# Reading a nanobody interface with a plasmid stabilization protein

Target, a plasmid stabilization protein: MKYRLVYTHRAIRDIDALELKVKQRIGKTLLRYESDPLKYAEPLKQSELGSYRFRIGDYRVIFDLEGVQIVVLRVGHRREIYKR

Starting nanobody (VHH): ELQLVESGGGLVQAGGSLTVSCAASGSTSGINLMGWSRQAPGKERELVAEIFSGGYTLYADTVKGRFTISRDNAKNTLYLQMNSLKPEDTAMYYCAAVNLIFSDIGWKYYWGQGTQVTVSG

A model of the two together, with the target as the first chain:
Amino acid sequence: MKYRLVYTHRAIRDIDALELKVKQRIGKTLLRYESDPLKYAEPLKQSELGSYRFRIGDYRVIFDLEGVQIVVLRVGHRREIYKR
Amino acid sequence: ELQLVESGGGLVQAGGSLTVSCAASGSTSGINLMGWSRQAPGKERELVAEIFSGGYTLYADTVKGRFTISRDNAKNTLYLQMNSLKPEDTAMYYCAAVNLIFSDIGWKYYWGQGTQVTVSG
């Protein structure tokens, strides 16, 4: 089964606000995780942000799984992503 | 090149319904998502609804239960069915599409010209 990364409008805005080196690191890592997302994911319980999280250095990627789609909801620094 | 053209806007009474459409022409290869945003006078543009190629949908809290996004792949047309309209829904409604082009998280945005929805009440 082949998973696909897709990005919400909010996730796109989050990523566009990041420095280029950070975007490149996150992008490269997400492509590696795409083949088996649950191997790298941590479940988030009772979070309004989403169902799962990837940790990429000091950054977090919040996502839901919808069939074979990895729906990226938010991307940000661990100290900021849980703020509005 | 992908082009988006909205239609179906107009004047409607509060509590009424309206469907806006977005016709896409050109290449749709690589489209990550399509969606509707709106901008009311004096306000920032806000996301209303999104639909992904796999059928997953997301809605702004202010429209959940009242609006439905859908897509007709045969016609390359995106729809927004708006029910129980309120004066607060008055805005220019824009169709958008996003293409994810490269592995380095590059994207290209396509926007339509907008269609005006006015809810009198």

The site includes target strand residues Val6, Tyr7, Asp64, Glu66 and Val71, the loop residue Thr8, and a helical surface bearing His9, Ile12, Ile15 and Gly27. The nanobody meets it mainly through three loops, CDR1, CDR2 and CDR3. All edits are to the binder, and numbering runs sequentially along each chain, not by an antibody scheme.

All structures and binding outcomes here are computed, not measured. Each mutant is built on and compared with the current lead, initially the starting nanobody.

## p.Tyr56Asn + p.Ser103Lys

In CDR2, Tyr56 hydrogen-bonds to target Asp64 and touches Glu66 and Val71. In CDR3, Ser103 touches target Leu31. Is this mutant a worse binder than the current lead?

Result: Yes, it is predicted to bind worse. It cannot be placed reliably on the target, so contacts do not reveal which edit is responsible.

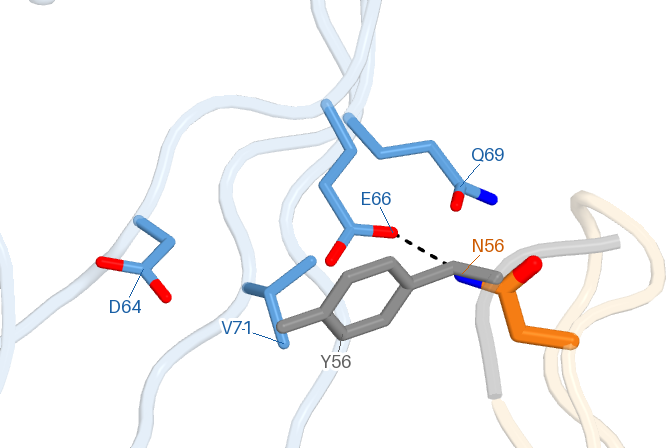
The p.Tyr56Asn edit, with the old side chain gray, the new one orange, and target Asp64, Glu66, Gln69 and Val71 blue. Here and below, any dashes link polar atoms that lie close in one sampled model; only those that persist from model to model count as bonds in the text.

## p.Ile105Val + p.Trp107Ile

In CDR3, Ile105 rests on target Ile15 and Gly27, while Trp107 covers target Tyr7, Ile12 and Ile15 and hydrogen-bonds to Asp16. Is this pair good or bad for binding?

Result: Bad, by prediction, and the bound arrangement is uncertain. Both side chains shrink, which may leave a hydrophobic patch poorly covered.

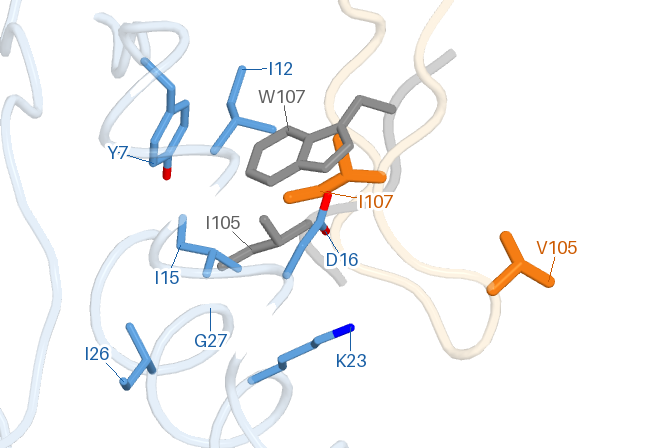
The p.Ile105Val + p.Trp107Ile edits beside target Tyr7, Ile12, Ile15 and Gly27.

## p.Leu58Pro

Leu58 in CDR2 leans on target Thr8. What is the expected affinity change with proline?

Result: A predicted decrease. No dependable complex emerges, but proline lacks a backbone NH and may distort this stretch of the binder.

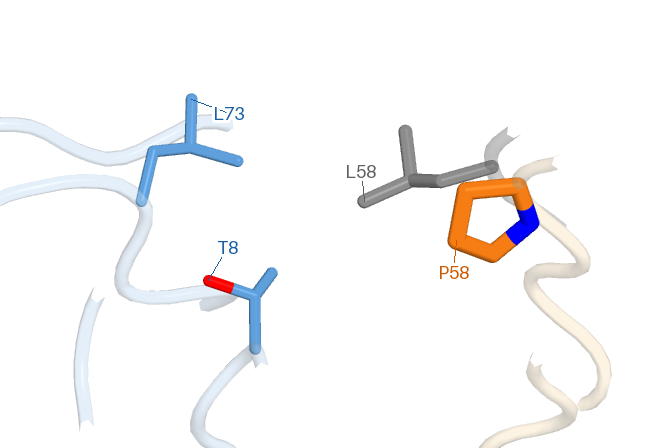
The p.Leu58Pro edit near target Thr8 and Leu73.

## p.Trp107Ile

Here Trp107 alone changes, where it meets target Tyr7, Ile12, Ile15 and Asp16. Does isoleucine compromise recognition of the target?

Result: Yes, modelled recognition is compromised even with binder Ile105 intact. The new contacts are uncertain, though a small branched side chain probably cannot replace a broad aromatic face.

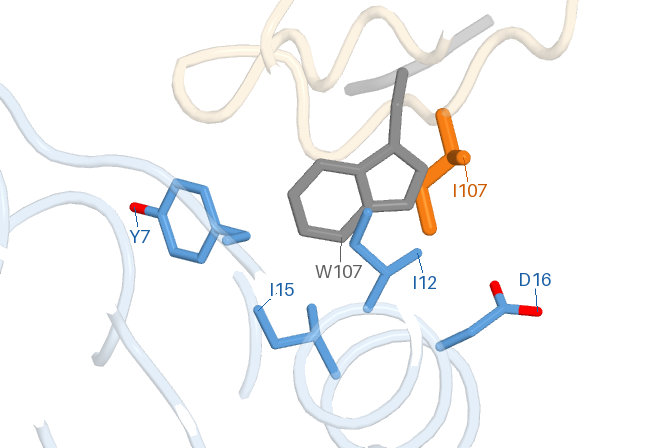
The p.Trp107Ile edit facing target Tyr7, Ile12, Ile15 and Asp16.

## p.Ile105Leu

Binder Ile105 lies against target Ile15 and Gly27. Does its leucine isomer outperform the current lead at binding?

Result: Yes, it is predicted to outperform, and it becomes the current lead. Leu105 keeps both contacts and reaches target Tyr7, suggesting that branching farther from the backbone fits better. Elsewhere, the binder gains contacts with target Arg4 and Gln24 but loses others, including the hydrogen bond to Asp64.

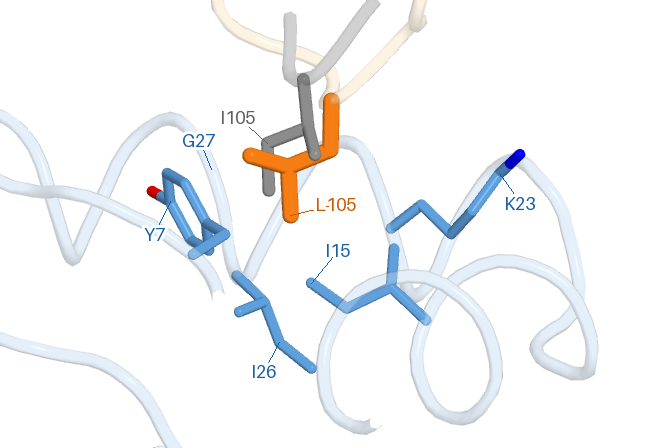
The p.Ile105Leu edit among target Tyr7, Ile15, Ile26 and Gly27.

## p.Asn32Arg

Asn32 in CDR1 touches target Tyr7 and hydrogen-bonds to its backbone. Does arginine make a worse binder than the current lead?

Result: Yes, predicted binding is far worse, with no trustworthy placement. A long, charged side chain may be hard to accommodate so close to the target strand.

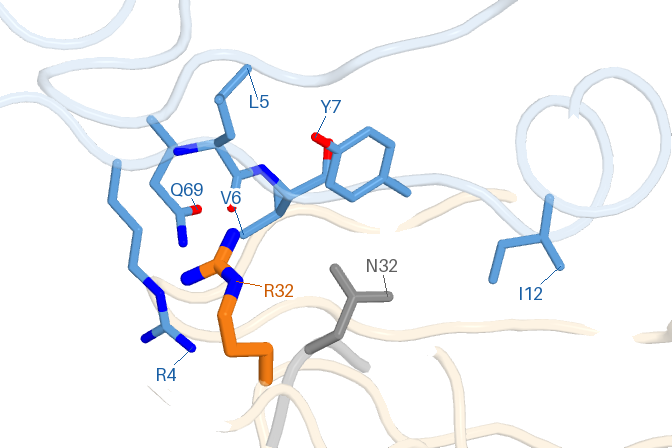
The p.Asn32Arg mutant laid onto the earlier design's pose, near target Arg4, Val6 and Tyr7.

## p.Phe52Leu

Phe52 in CDR2 lies across target Val6, Tyr7 and Thr8. Is leucine good or bad for binding?

Result: Good, with a large predicted gain, and this becomes the current lead. Leu52 touches the same three residues. Binder Glu50 regains packing against target His9, while hydrogen bonds to target Arg4 and one to His9 disappear. These contacts hardly explain so large a gain, but a smaller hydrophobic group may sit more comfortably.

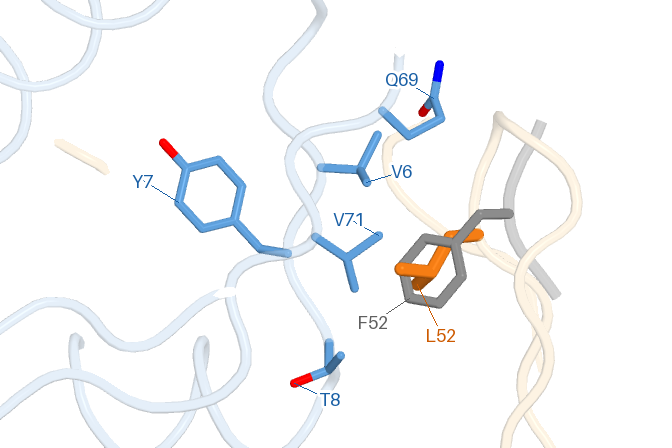
The p.Phe52Leu edit over target Val6, Tyr7 and Thr8.

## p.Ser53Glu

Ser53 in CDR2 only grazes target Val6 and Gln69. What affinity change is expected from glutamate?

Result: None to speak of in the prediction, so serine stays. Glu53 contacts target Val6 and forms a salt bridge with Arg4, but the cost of drawing charges out of water may cancel the benefit.

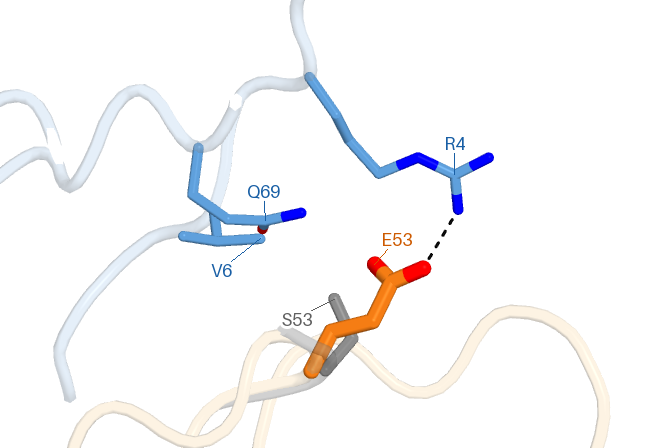
The p.Ser53Glu edit beside target Arg4, Val6 and Gln69.

## p.Leu33Asn + p.Leu52Tyr + p.Tyr56Ile

Leu33 in CDR1 touches target Thr8 and His9. In CDR2, Leu52 spans target Val6 to Thr8, and Tyr56 meets target Glu66 and Val71. Do these edits compromise recognition?

Result: Yes, predicted recognition suffers greatly. Tyr52 and Ile56 preserve their positions' packing, and Tyr52 adds a hydrogen bond to the target His9 backbone, which binder Glu50 no longer holds. Asn33 merely brushes target Ile12, and binder Leu58 leaves target Thr8. Poorer coverage of Thr8 and His9 is a plausible cause, though no edit is isolated.

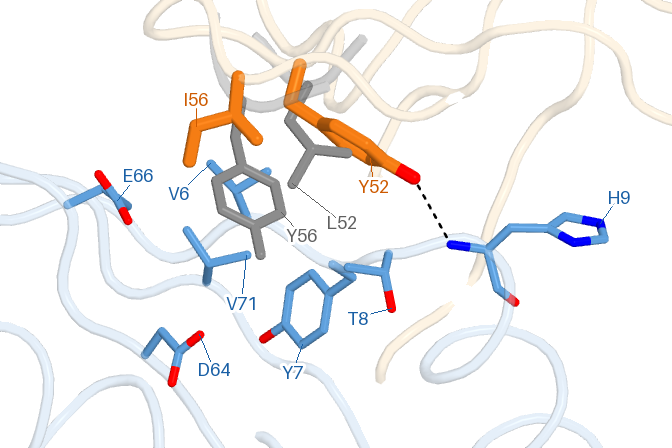
The p.Leu52Tyr + p.Tyr56Ile edits with target Val6, Thr8, His9, Glu66 and Val71.

## p.Leu33Val + p.Glu50His + p.Leu100Tyr

Binder Leu33 covers target Thr8 and His9, and Glu50 in CDR2 hydrogen-bonds to that histidine's backbone. Leu100 in CDR3 skims target Tyr7. Does this mutant outperform the current lead?

Result: No, it is predicted to underperform badly, and its position on the target is unresolved. A disturbed grip around target His9 could be responsible, but the three effects cannot be separated.

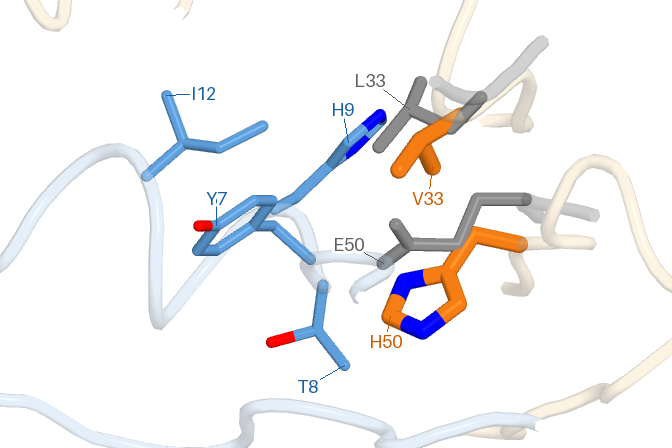
The p.Leu33Val + p.Glu50His edits around target Tyr7, Thr8, His9 and Ile12.

## p.Tyr56Arg + p.Asn99Lys

Binder Tyr56 rests on target Glu66 and Val71, while Asn99 in CDR3 makes no lasting contact. Is the nanobody a worse binder after these edits?

Result: No, it is predicted to bind better, and both edits enter the current lead. Arg56 retains the packing and forms salt bridges with target Asp64 and Glu66, while binder Ser53 gains a hydrogen bond to target Gln69. Lys99 finds no steady partner, so charge pairing at position 56 is the likelier explanation, although it is not tested alone.

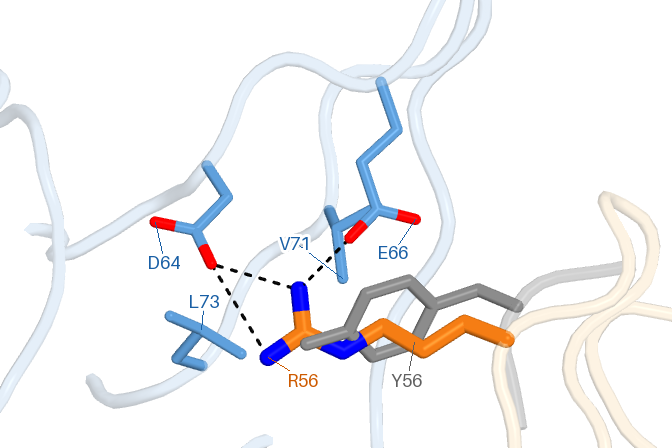
The p.Tyr56Arg edit next to target Asp64, Glu66 and Val71.

## p.Arg56Asn + p.Trp107Phe

Binder Arg56 pairs with target Asp64 and Glu66. Binder Trp107 covers target Tyr7, Ile12 and Ile15 and bonds to Asp16. Are these replacements good or bad for binding?

Result: Bad, as modelled. Asn56 loses both salt bridges, and neighboring hydrogen bonds to target Gln69 vanish. Phe107 keeps the hydrophobic contacts without the Asp16 bond. Lost charge pairing may matter most, but this pair alone cannot show that.

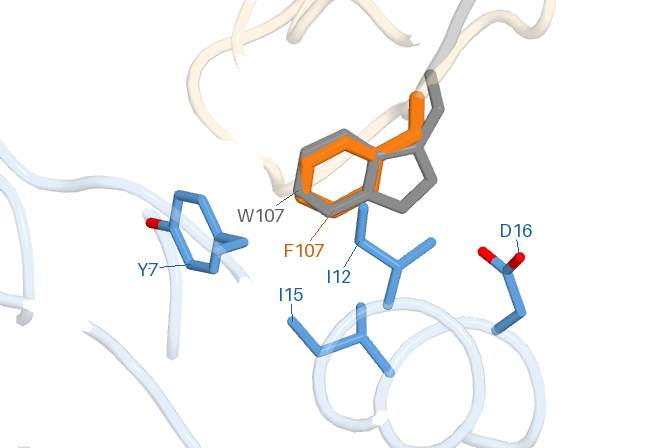
The p.Trp107Phe edit against target Tyr7, Ile12, Ile15 and Asp16.

## p.Leu52Thr

Binder Leu52 now sits on target Val6 and Thr8. What is the expected affinity change with threonine?

Result: A large predicted decrease. Thr52 reaches only target Val6, and binder Leu33 also loses target Thr8. Threonine seems too short and polar for a position that suits a medium hydrophobic group.

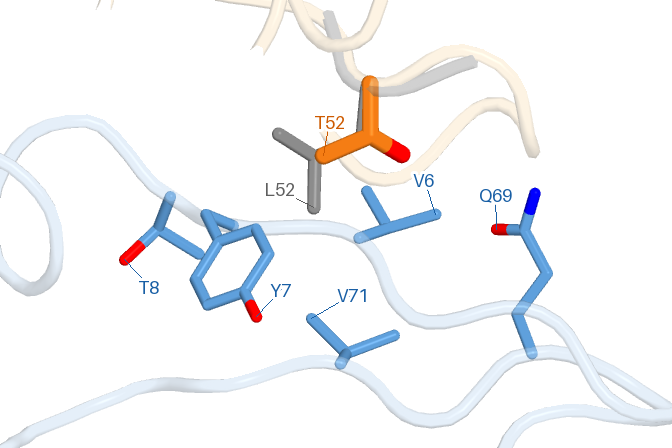
The p.Leu52Thr edit near target Val6, Tyr7 and Thr8.

## p.Asn32Met

Binder Asn32 still touches target Tyr7 and bonds to its backbone. Does methionine compromise recognition?

Result: No, computed recognition is essentially unaffected, and the current lead stands. Met32 gives up the hydrogen bond but lies against target Val6 and Tyr7, and contacts appear elsewhere with target Lys23, Leu31 and Val71. These may compensate, suggesting that arginine's penalty involves more than a lost bond.

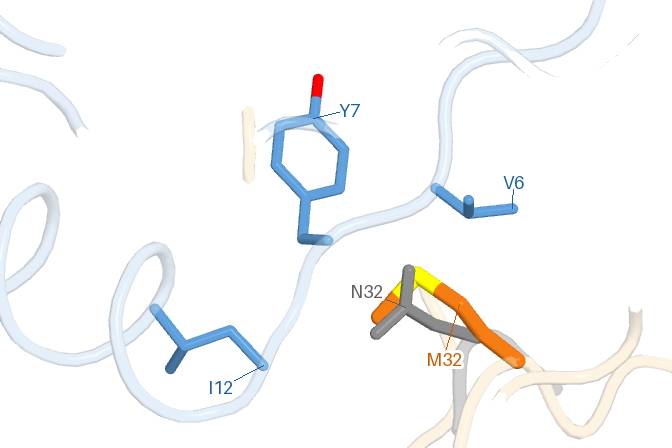
The p.Asn32Met edit alongside target Val6, Tyr7 and Ile12.

## p.Phe102Ser + p.Gly106Glu + p.Trp107Phe

In CDR3, Phe102 and Gly106 have no persistent target partners, whereas Trp107 engages target Tyr7, Ile12, Ile15 and Asp16. Does this mutant outperform the current lead?

Result: Yes, it outperforms in the prediction, and all three edits carry forward. Ser102 and Glu106 make no stable contacts, and Phe107 keeps the hydrophobic ones. Binder Val98 and Tyr109 gain contact with target Ile12, and Tyr109 also with His9, although bonds to target Asp16 and Gln69 go. The loop may settle better against the helix, but no single edit can take the credit.

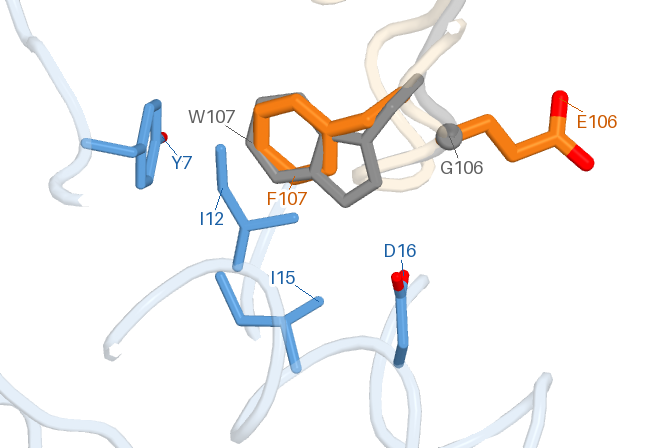
The p.Gly106Glu + p.Trp107Phe edits with target Tyr7, Ile12, Ile15 and Asp16.

## p.Lys99Arg

Lys99 in CDR3 has no regular contact with the target. Is the arginine mutant a worse binder than the current lead?

Result: No, it is predicted to bind about the same, and lysine stays. Arg99 also lacks a partner, which probably explains why exchanging positive side chains matters little.

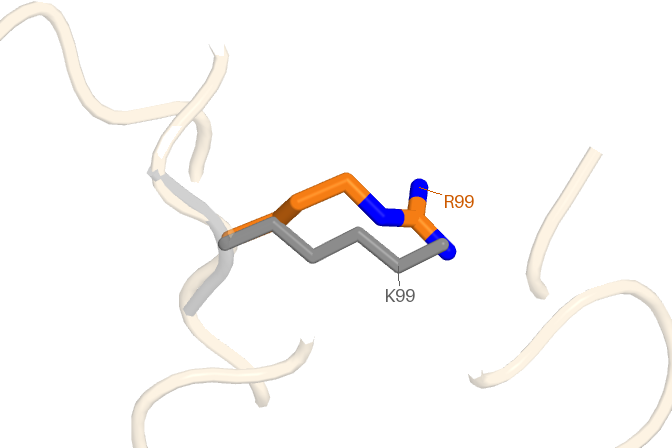
The p.Lys99Arg edit, with no target residue close enough to draw.

## p.Arg56Lys + p.Asp104Asn + p.Phe107Tyr

Binder Arg56 bridges target Asp64 and Glu66. In CDR3, Asp104 hydrogen-bonds to target Gln24, and Phe107 covers target Tyr7, Ile12 and Ile15. Is this trio good or bad for binding?

Result: Bad, by prediction. Lys56 keeps only the Glu66 salt bridge, and Asn104 touches Gln24 without bonding. Tyr107 hydrogen-bonds to target Asp16 and the Ile12 backbone but leaves Tyr7 and Ile15. The new polar contacts apparently do not repay the combined losses.

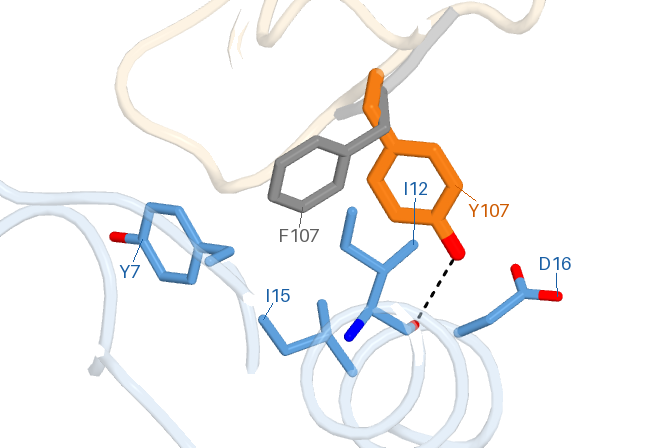
The p.Phe107Tyr edit beside target Tyr7, Ile12, Ile15 and Asp16.

## The overall best design

The best design is predicted to bind far better than the start, with a confidently modelled interface. It carries p.Phe52Leu + p.Tyr56Arg + p.Asn99Lys + p.Phe102Ser + p.Ile105Leu + p.Gly106Glu + p.Trp107Phe.

Final sequence: ELQLVESGGGLVQAGGSLTVSCAASGSTSGINLMGWSRQAPGKERELVAEILSGGRTLYADTVKGRFTISRDNAKNTLYLQMNSLKPEDTAMYYCAAVKLISSDLEFKYYWGQGTQVTVSG

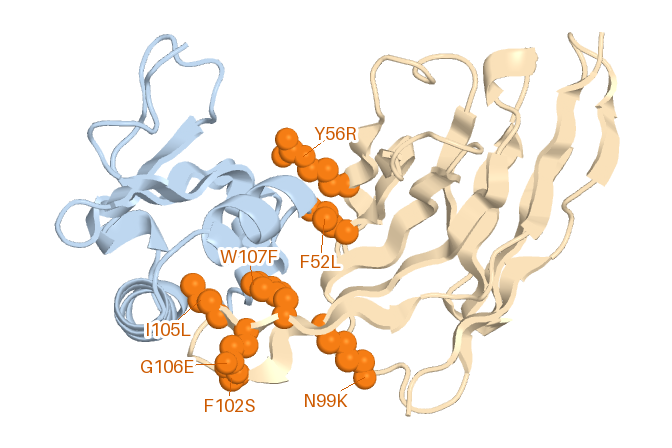
The whole final complex, with the target pale blue, the binder pale orange, and side chains that differ from the start as orange spheres.

## What this target wants from a binder

The predictions favor well-fitted hydrophobic side chains at the center: leucine at binder position 52 over target Val6 and Thr8, and leucine at 105 against target Tyr7, Ile15, Ile26 and Gly27. Single edits support both. Position 107 appears to need an aromatic ring, either tryptophan or phenylalanine, with the bond to target Asp16 dispensable. Combined edits point to arginine at 56, which reaches both target Asp64 and Glu66.

The predictions also favor keeping binder Leu33 and Glu50 around target Thr8 and His9, although neither is changed alone. They tolerate methionine at binder position 32, glutamate at 53, and lysine or arginine at 99. They argue against arginine at 32, threonine at 52, proline at 58 and isoleucine at 107, and against trading central packing for extra hydrogen bonds.